# Reading a Nanobody Interface on a PTS EIIA Type-1 Domain

The target is the PTS EIIA type-1 domain-containing protein from Peptostreptococcaceae.

Target sequence: MFPIFKKKKKQEVITSCISGKIVPIEKVNDGVFSAKILGEGVGIYPHEEIVLSPCDGEIVSVMQETKHAIGIKTSNNMEILIHVGINTVSMKGLGFDIFVKEGDKVSKGDKLISFSRTLIKDNNLDDVVIMVVTNSDQFENIDFKTDIDEVSNDTIILSLDNK

Starting nanobody, numbered sequentially along the chain shown: QVQLVESGGGLVQAGGSLRLSCAASGFTYSDYAMAWYRQAPGKEREWVAAIRSSSDLTKYADSVKGRFTISRDNAKNTVYLQMNSLKPEDTAVYYCYVLYIFEYWGQGTQVTVSA

Both the structures and the verdicts on whether a replacement strengthens, weakens or leaves binding unchanged are computed, not measured.

## First and second loops: Tyr32 and Arg52

The first step is p.Tyr32Phe, in the binder's first loop (CDR1). In the starting design, which is the first baseline, Tyr32 hydrogen-bonds to the target's Glu79 and lies against it. The replacement is predicted to diminish binding severely, and the baseline stays. The model finds no trustworthy pose for the variant, so its new contacts cannot be read. Phe differs from Tyr only in lacking the hydroxyl, so the likely loss is a polar partner for Glu79.

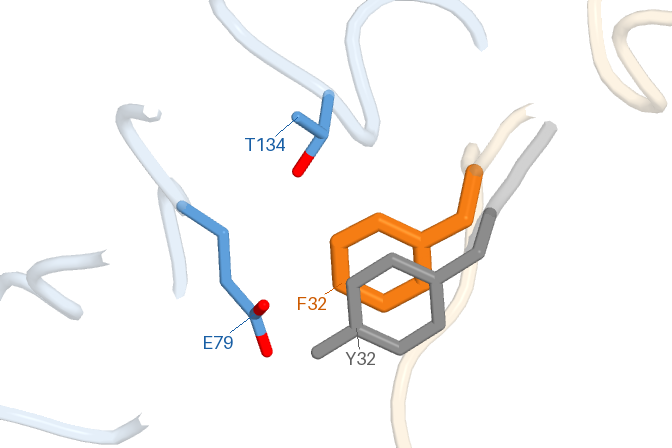
p.Tyr32Phe laid onto the earlier design's pose, with the old side chain in gray, the new one in orange and the target's Glu79 and Thr134 in blue. Only one of the repeated predictions is pictured each time, with dashes for its possible hydrogen bonds; the text counts only contacts that most of the models share.

The next step, p.Arg52Tyr, falls in the second loop (CDR2). Arg52 forms salt bridges with the target's Glu40 and Asp137, hydrogen-bonds to the backbone of Lys36 and rests on Ile37. Predicted affinity decreases greatly, and the baseline is retained. Again no reliable pose emerges. Tyr carries no positive charge to answer the two acids, which probably matters here.

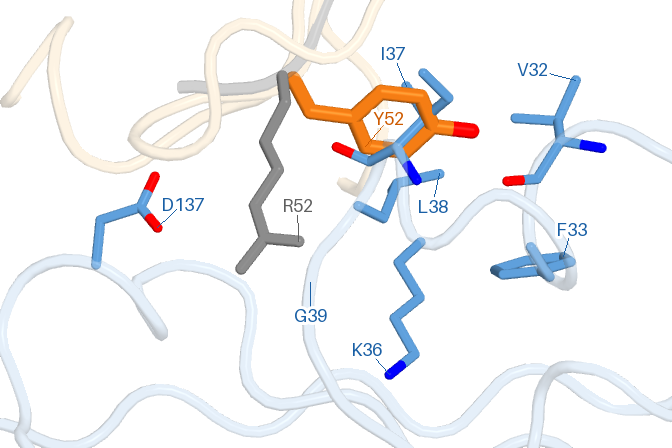
p.Arg52Tyr laid onto the earlier design's pose, with target residues including Lys36, Ile37 and Asp137.

## Four positions across both loops

This step combines p.Asp31Gly, p.Tyr32Phe, p.Leu57Val and p.Thr58Ser. In the baseline, Asp31 sits against the target's Asn135 but places its negative charge near that of Glu79. Tyr32 bonds to Glu79, Leu57 covers Lys36, and Thr58 only grazes Ile37. The set comes out behind in the prediction and is not kept. The binder shifts: Gly31 and Ser58 have no lasting contact, Phe32 moves to Met63, and Val57 meets Asp137. Tyr100 gains contacts with Asp30 and Val32, but Ala33 leaves Ile37, Trp47 leaves Val32, and Arg52 loses its salt bridge with Glu40. The missing Tyr32 hydroxyl may contribute, though the four effects cannot be separated.

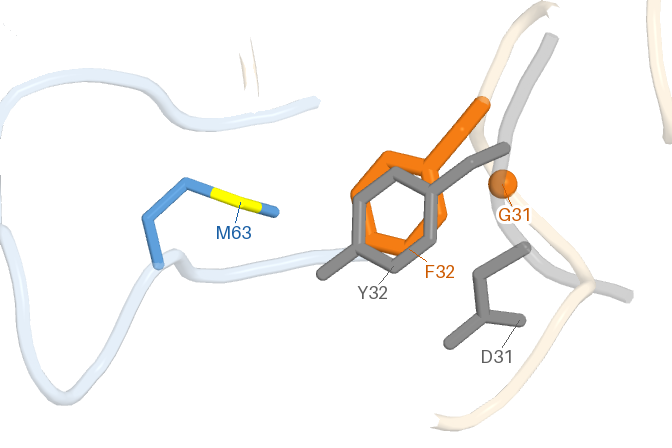
p.Asp31Gly and p.Tyr32Phe, with the old binder laid onto the new pose and the target's Met63 drawn.

## The small residue at 33

Here the replacement is p.Ala33Asn, in CDR1. Ala33 nestles against the target's Ile37 and Leu38, two greasy side chains. Asn in its place is computed to be strongly unfavorable, so the baseline is unchanged. No dependable pose is available to show what Asn33 would touch. A plausible reason is that Asn is both larger and more polar than this hydrophobic spot favors.

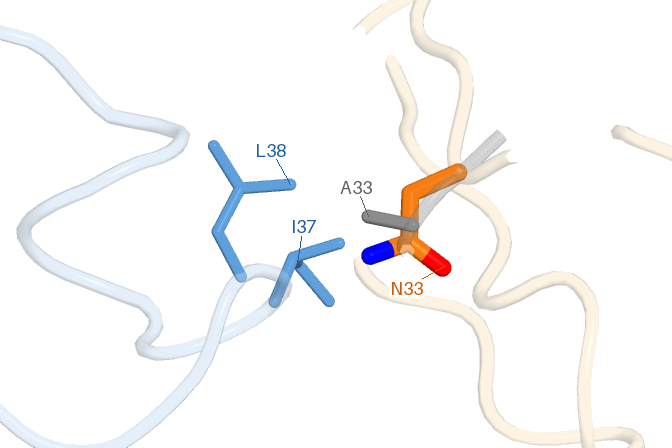
p.Ala33Asn beside the target's Ile37 and Leu38.

## The serine at 53

In CDR2, this step makes p.Ser53Asn. Ser53 hydrogen-bonds to the target's Asp137. The prediction shows essentially no change in affinity, and the baseline is kept. Asn53 merely brushes Thr134 and Asp137, without the earlier hydrogen bond. That bond therefore seems to contribute little by itself.

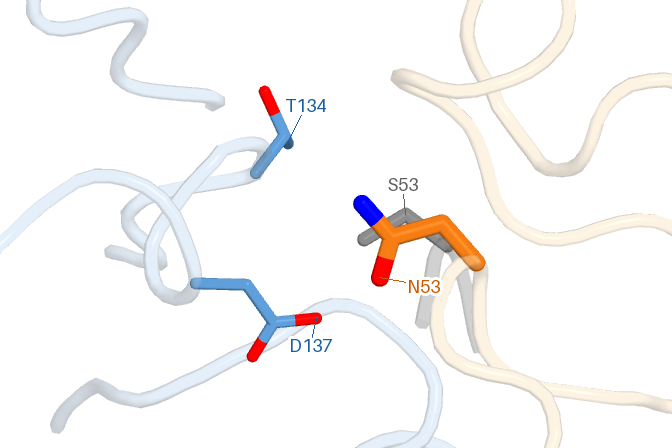
p.Ser53Asn beside the target's Thr134 and Asp137.

## The third loop: Ile101

The third loop (CDR3) now receives p.Ile101Val. Ile101 lies against the target's Leu81. The replacement is predicted to diminish binding, and the baseline remains in place. Val101 loses the contact with Leu81, while its backbone forms a hydrogen bond to Ser61. Val is a slightly smaller hydrophobic side chain, so reduced greasy contact is a reasonable explanation.

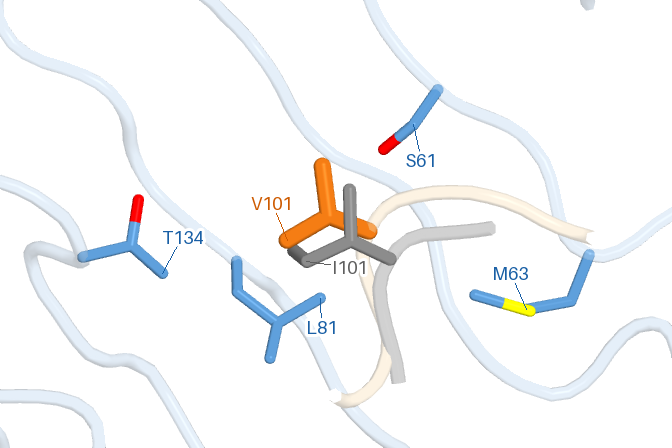
p.Ile101Val with target residues including Ser61, Met63 and Leu81.

## The serine at 54

The replacement in this step is p.Ser54Arg. Ser54, in CDR2, hydrogen-bonds to the target's Asp137 through both its backbone and its side chain. Predicted affinity decreases by a large margin, leaving the baseline as before. The variant has no credible pose. Arg's positive charge should suit Asp137, so its much greater size is the likelier obstacle.

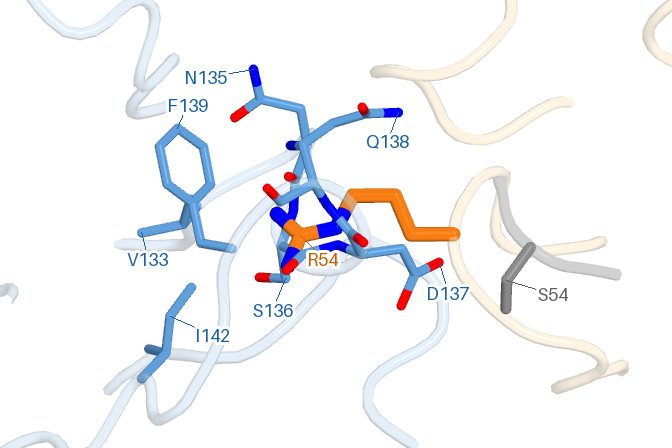
p.Ser54Arg laid onto the earlier design's pose, with target residues including Asn135, Asp137 and Gln138.

## Second and third loops together

Four replacements arrive at once: p.Ile51Thr, p.Ser54Ala, p.Leu99Ile and p.Glu103Lys. In the baseline, Ile51 makes slight contact with the target's Ile37, Ser54 bonds to Asp137, and Leu99 covers Leu38. Glu103 rests on Met63 and Gln64 and hydrogen-bonds to the backbone of Gln64 and Glu65, although its charge sits near that of Glu65. The combination comes out far behind in the prediction and is dropped. Without a usable pose, no replacement can be singled out. One possible factor is that Ala54 lacks the hydroxyl that Ser54 offers Asp137.

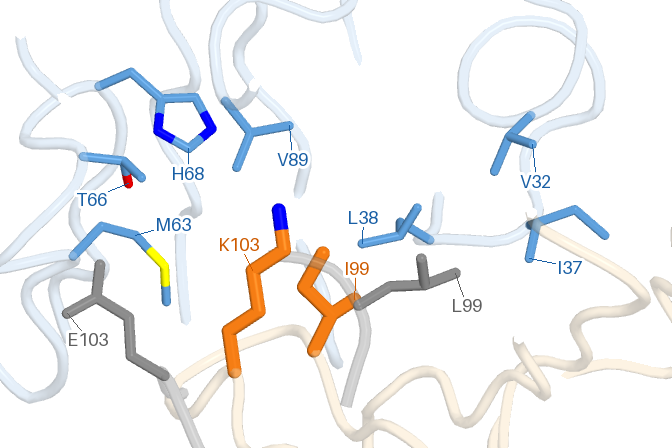
p.Leu99Ile and p.Glu103Lys laid onto the earlier design's pose, with target residues including Leu38, Met63 and His68.

## The small residue at 50

The step at the start of CDR2 is p.Ala50Tyr. Ala50 has only a light contact with the target's Ile37. This replacement is computed to be highly unfavorable, and the baseline stands. The model offers no pose firm enough to interpret. Tyr is far bulkier than Ala, so crowding close to the target is the probable problem.

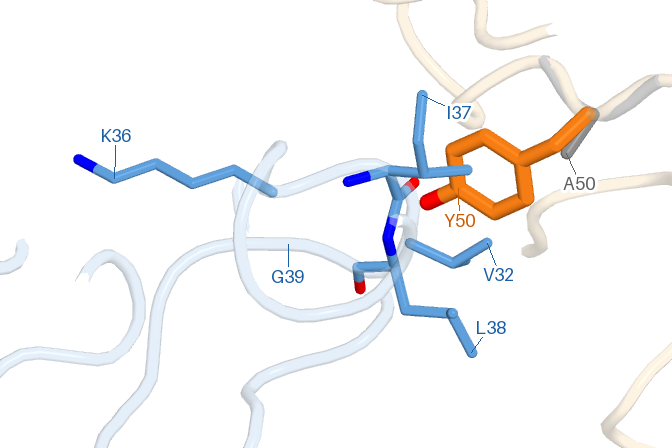
p.Ala50Tyr laid onto the earlier design's pose, with target residues including Lys36, Ile37 and Leu38.

## Four contacts across three loops

This step joins p.Tyr32Leu, p.Arg52Lys, p.Lys59Leu and p.Leu99Phe. The old residues are Tyr32 on the target's Glu79, Arg52 on Lys36, Ile37, Glu40 and Asp137, Lys59 on Gly31 and Ile37, and Leu99 on Leu38. Together the replacements are predicted to diminish binding sharply, so none is carried forward. In a shifted pose, Leu32 has no steady partner and Lys52 only skims Ile37 and Thr134. Leu59 covers Ala35 and Ile37, and Phe99 reaches Phe33, Leu38 and His83. Glu103 gains a hydrogen bond to His83, while Asp31, Ser53 and Ser54 lose contacts with Asn135 or Asp137. Leu32 cannot offer Glu79 a polar group, which may be part of the cost, but the shares remain unknown.

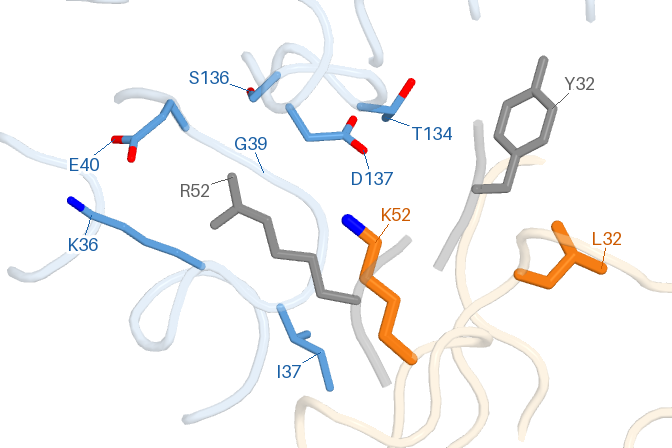
p.Tyr32Leu and p.Arg52Lys with target residues including Ile37, Glu40 and Asp137.

## The end of the second loop: Lys59

Here p.Lys59Ile is made alone. Lys59, at the end of CDR2, lies along the target's Gly31 and Ile37. The replacement is predicted to boost binding, and Ile59 enters the baseline. It rests on Val32 and Ile37, while Tyr100 gains Val32 and Phe102 gains Ser61. In exchange, Trp47 leaves Val32, Ser53 loses its hydrogen bond to Asp137, and Ser54 loses its backbone bond there. A hydrophobic side chain against Val32 and Ile37 is a sensible source of the gain.

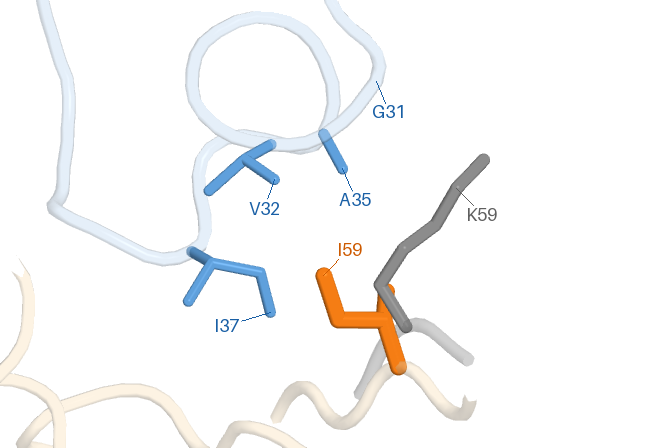
p.Lys59Ile with the target's Gly31, Val32, Ala35 and Ile37.

## The first loop: Asp31

With Ile59 in place, the next replacement is p.Asp31Asn. In this baseline, Asp31 in CDR1 hydrogen-bonds to the target's Asn135 and Gln138, with a backbone bond to Thr134, yet its charge still sits near Glu79. The change comes out ahead in the prediction, so Asn31 joins Ile59 in the baseline. Asn31 bonds to Glu79 and Gln138, keeps its backbone bond to Thr134 and still lies against Asn135. Removing a negative charge beside Glu79 probably eases repulsion.

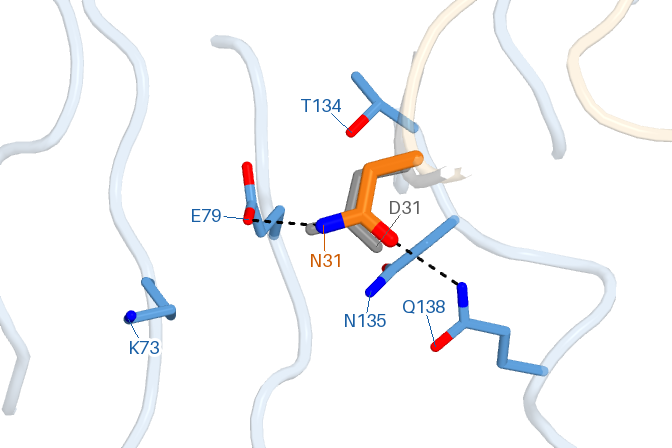
p.Asp31Asn with target residues including Glu79, Thr134, Asn135 and Gln138.

## Four positions around the acidic patch

The set here is p.Ser30Asp, p.Tyr32Arg, p.Ser54Ile and p.Leu99Ile. Before the change, Ser30 just reaches the target's Gln138, Tyr32 bonds to Glu79 and lies against it and Thr134, Ser54 bonds to Asp137, and Leu99 covers Leu38. Predicted affinity decreases markedly, and the baseline is untouched. Arg32 forms a salt bridge with Glu79, but Asp30 has no lasting contact. Ile54 stays on Asp137 and Ile99 on Leu38, while Asn31 loses its bonds to Glu79 and Thr134. Arg52 trades its bond to the Lys36 backbone for ones to the backbones of Ile37, Leu38 and Thr134. Arg32 may not make up for the lost aromatic ring, although the other three changes could also be responsible.

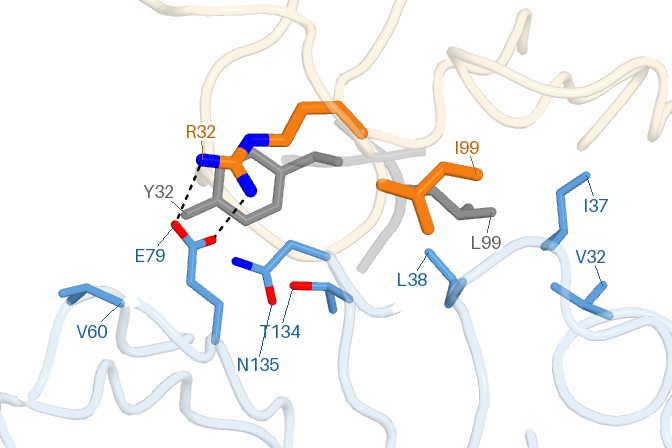
p.Tyr32Arg and p.Leu99Ile with target residues including Leu38, Glu79 and Thr134.

## The serine at 55

This step makes p.Ser55Thr, in CDR2. Ser55 has no steady contact with the target. The replacement is computed to be very unfavorable, and the baseline holds. Thr55 scarcely meets Asp137. Elsewhere, Trp47 gains Val32 and Arg52 gains bonds to the backbones of Ile37 and Leu38, but Asn31 loses its bonds to Thr134 and Gln138, and Tyr32 loses its bond to Glu79. These mixed changes do not clearly explain so large a drop.

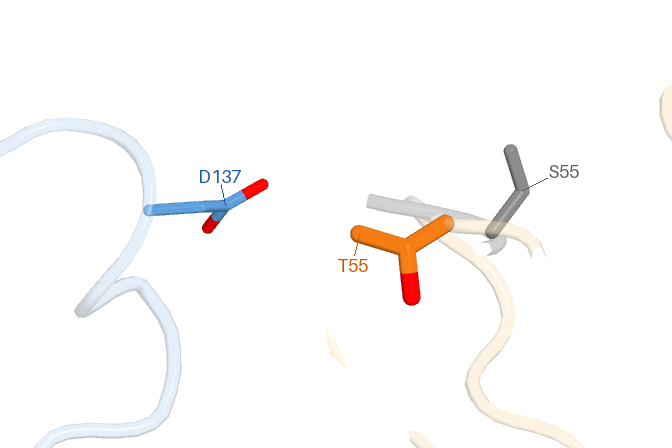
p.Ser55Thr beside the target's Asp137.

## The third loop: Phe102

In CDR3, the replacement is p.Phe102Met. Phe102 lies against the target's Ser61. The variant is predicted to bind much more weakly, so Phe102 stays. Met102 has only a faint contact with Met63, and the backbone bond from Asn31 to Thr134 disappears. Met lacks the broad aromatic ring of Phe, which may leave this part of the loop less well supported.

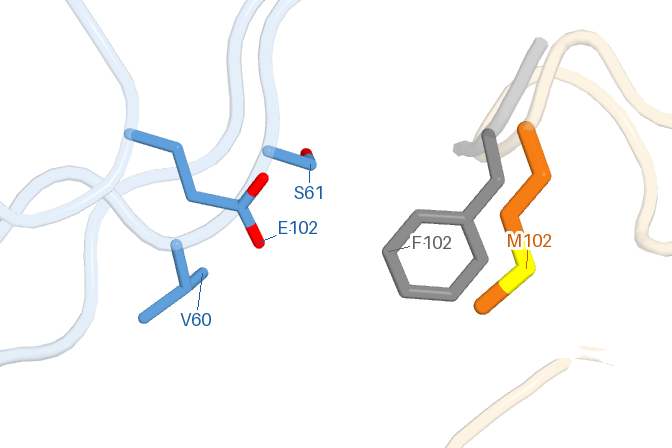
p.Phe102Met with the target's Val60, Ser61 and Glu102.

## The second loop as a unit

This step brings together p.Ser55Thr, p.Asp56Gly, p.Thr58Ser and p.Ile59Lys. In the baseline, Ser55 and Asp56 have no steady target contact, Thr58 grazes Ile37, and Ile59 rests on Val32 and Ile37. The combination is predicted to boost binding, and all four replacements are carried forward. Thr55 and Gly56 remain free of the target, Ser58 still grazes Ile37, and Lys59 lies along Ala35 and Ile37. The pose shifts, costing Asn31 its contacts with Glu79, Thr134 and Asn135. Tyr37 now bonds to the backbone of Asp30 and rests on Val32, while Trp47 reaches Gly31. These new aromatic contacts may outweigh the losses, but no single replacement can claim the gain.

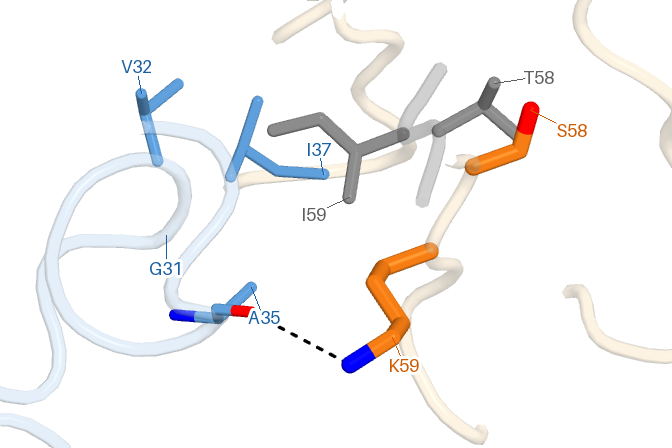
p.Thr58Ser and p.Ile59Lys with the target's Gly31, Val32, Ala35 and Ile37.

## The final design

The design from this step is the overall best, and it is predicted to bind far better than the starting one. It differs from the start by p.Asp31Asn, p.Ser55Thr, p.Asp56Gly and p.Thr58Ser; position 59 is Lys once more.

Final sequence: QVQLVESGGGLVQAGGSLRLSCAASGFTYSNYAMAWYRQAPGKEREWVAAIRSSTGLSKYADSVKGRFTISRDNAKNTVYLQMNSLKPEDTAVYYCYVLYIFEYWGQGTQVTVSA

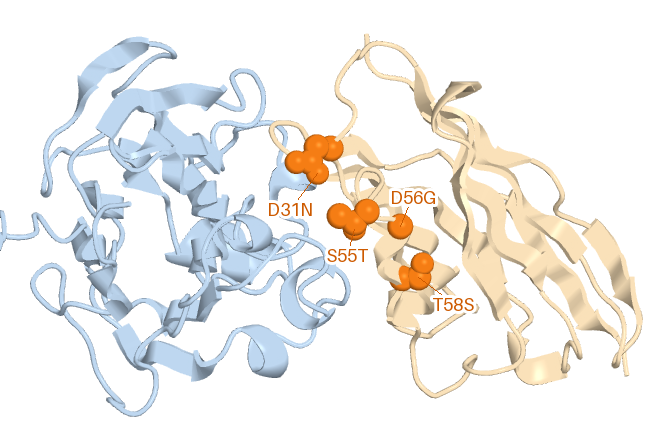
The whole final complex, with the target in pale blue, the binder in pale orange and the side chains that differ from the start as orange spheres.

## What this target wants from a binder

The predictions favor a binder that covers the target's greasy stretch from Val32 to Leu38. In the final model, Ala33, Ala50, Leu57 and Leu99 do this together with Tyr37, Trp47 and Tyr97. Positions 33 and 50 favor small side chains: Asn at 33 and Tyr at 50 each fare far worse alone. Position 59 accepts Ile or Lys, depending on its surroundings, since both can lie against Ile37.

Arg52 is worth keeping. Tyr there is strongly unfavorable, and Lys appears only in a failing combination. In the final model, Arg52 bonds to the backbones of Ile37 and Thr134. Near Glu79, the predictions favor a neutral Asn at 31 over Asp, and Tyr at 32 over Phe. Leu and Arg at 32 are less certain, having been tried only in combinations.

In the third loop, Ile101 and Phe102 outperform the slimmer Val and the non-aromatic Met. Glu103 meets His68 and His83 in the final model, though the case against Lys there rests on a mixed set. Position 53 tolerates Asn, while 54 disfavors a bulky Arg. Thr55 is unfavorable alone yet part of the best design, a reminder that a replacement's predicted effect depends on its neighbors.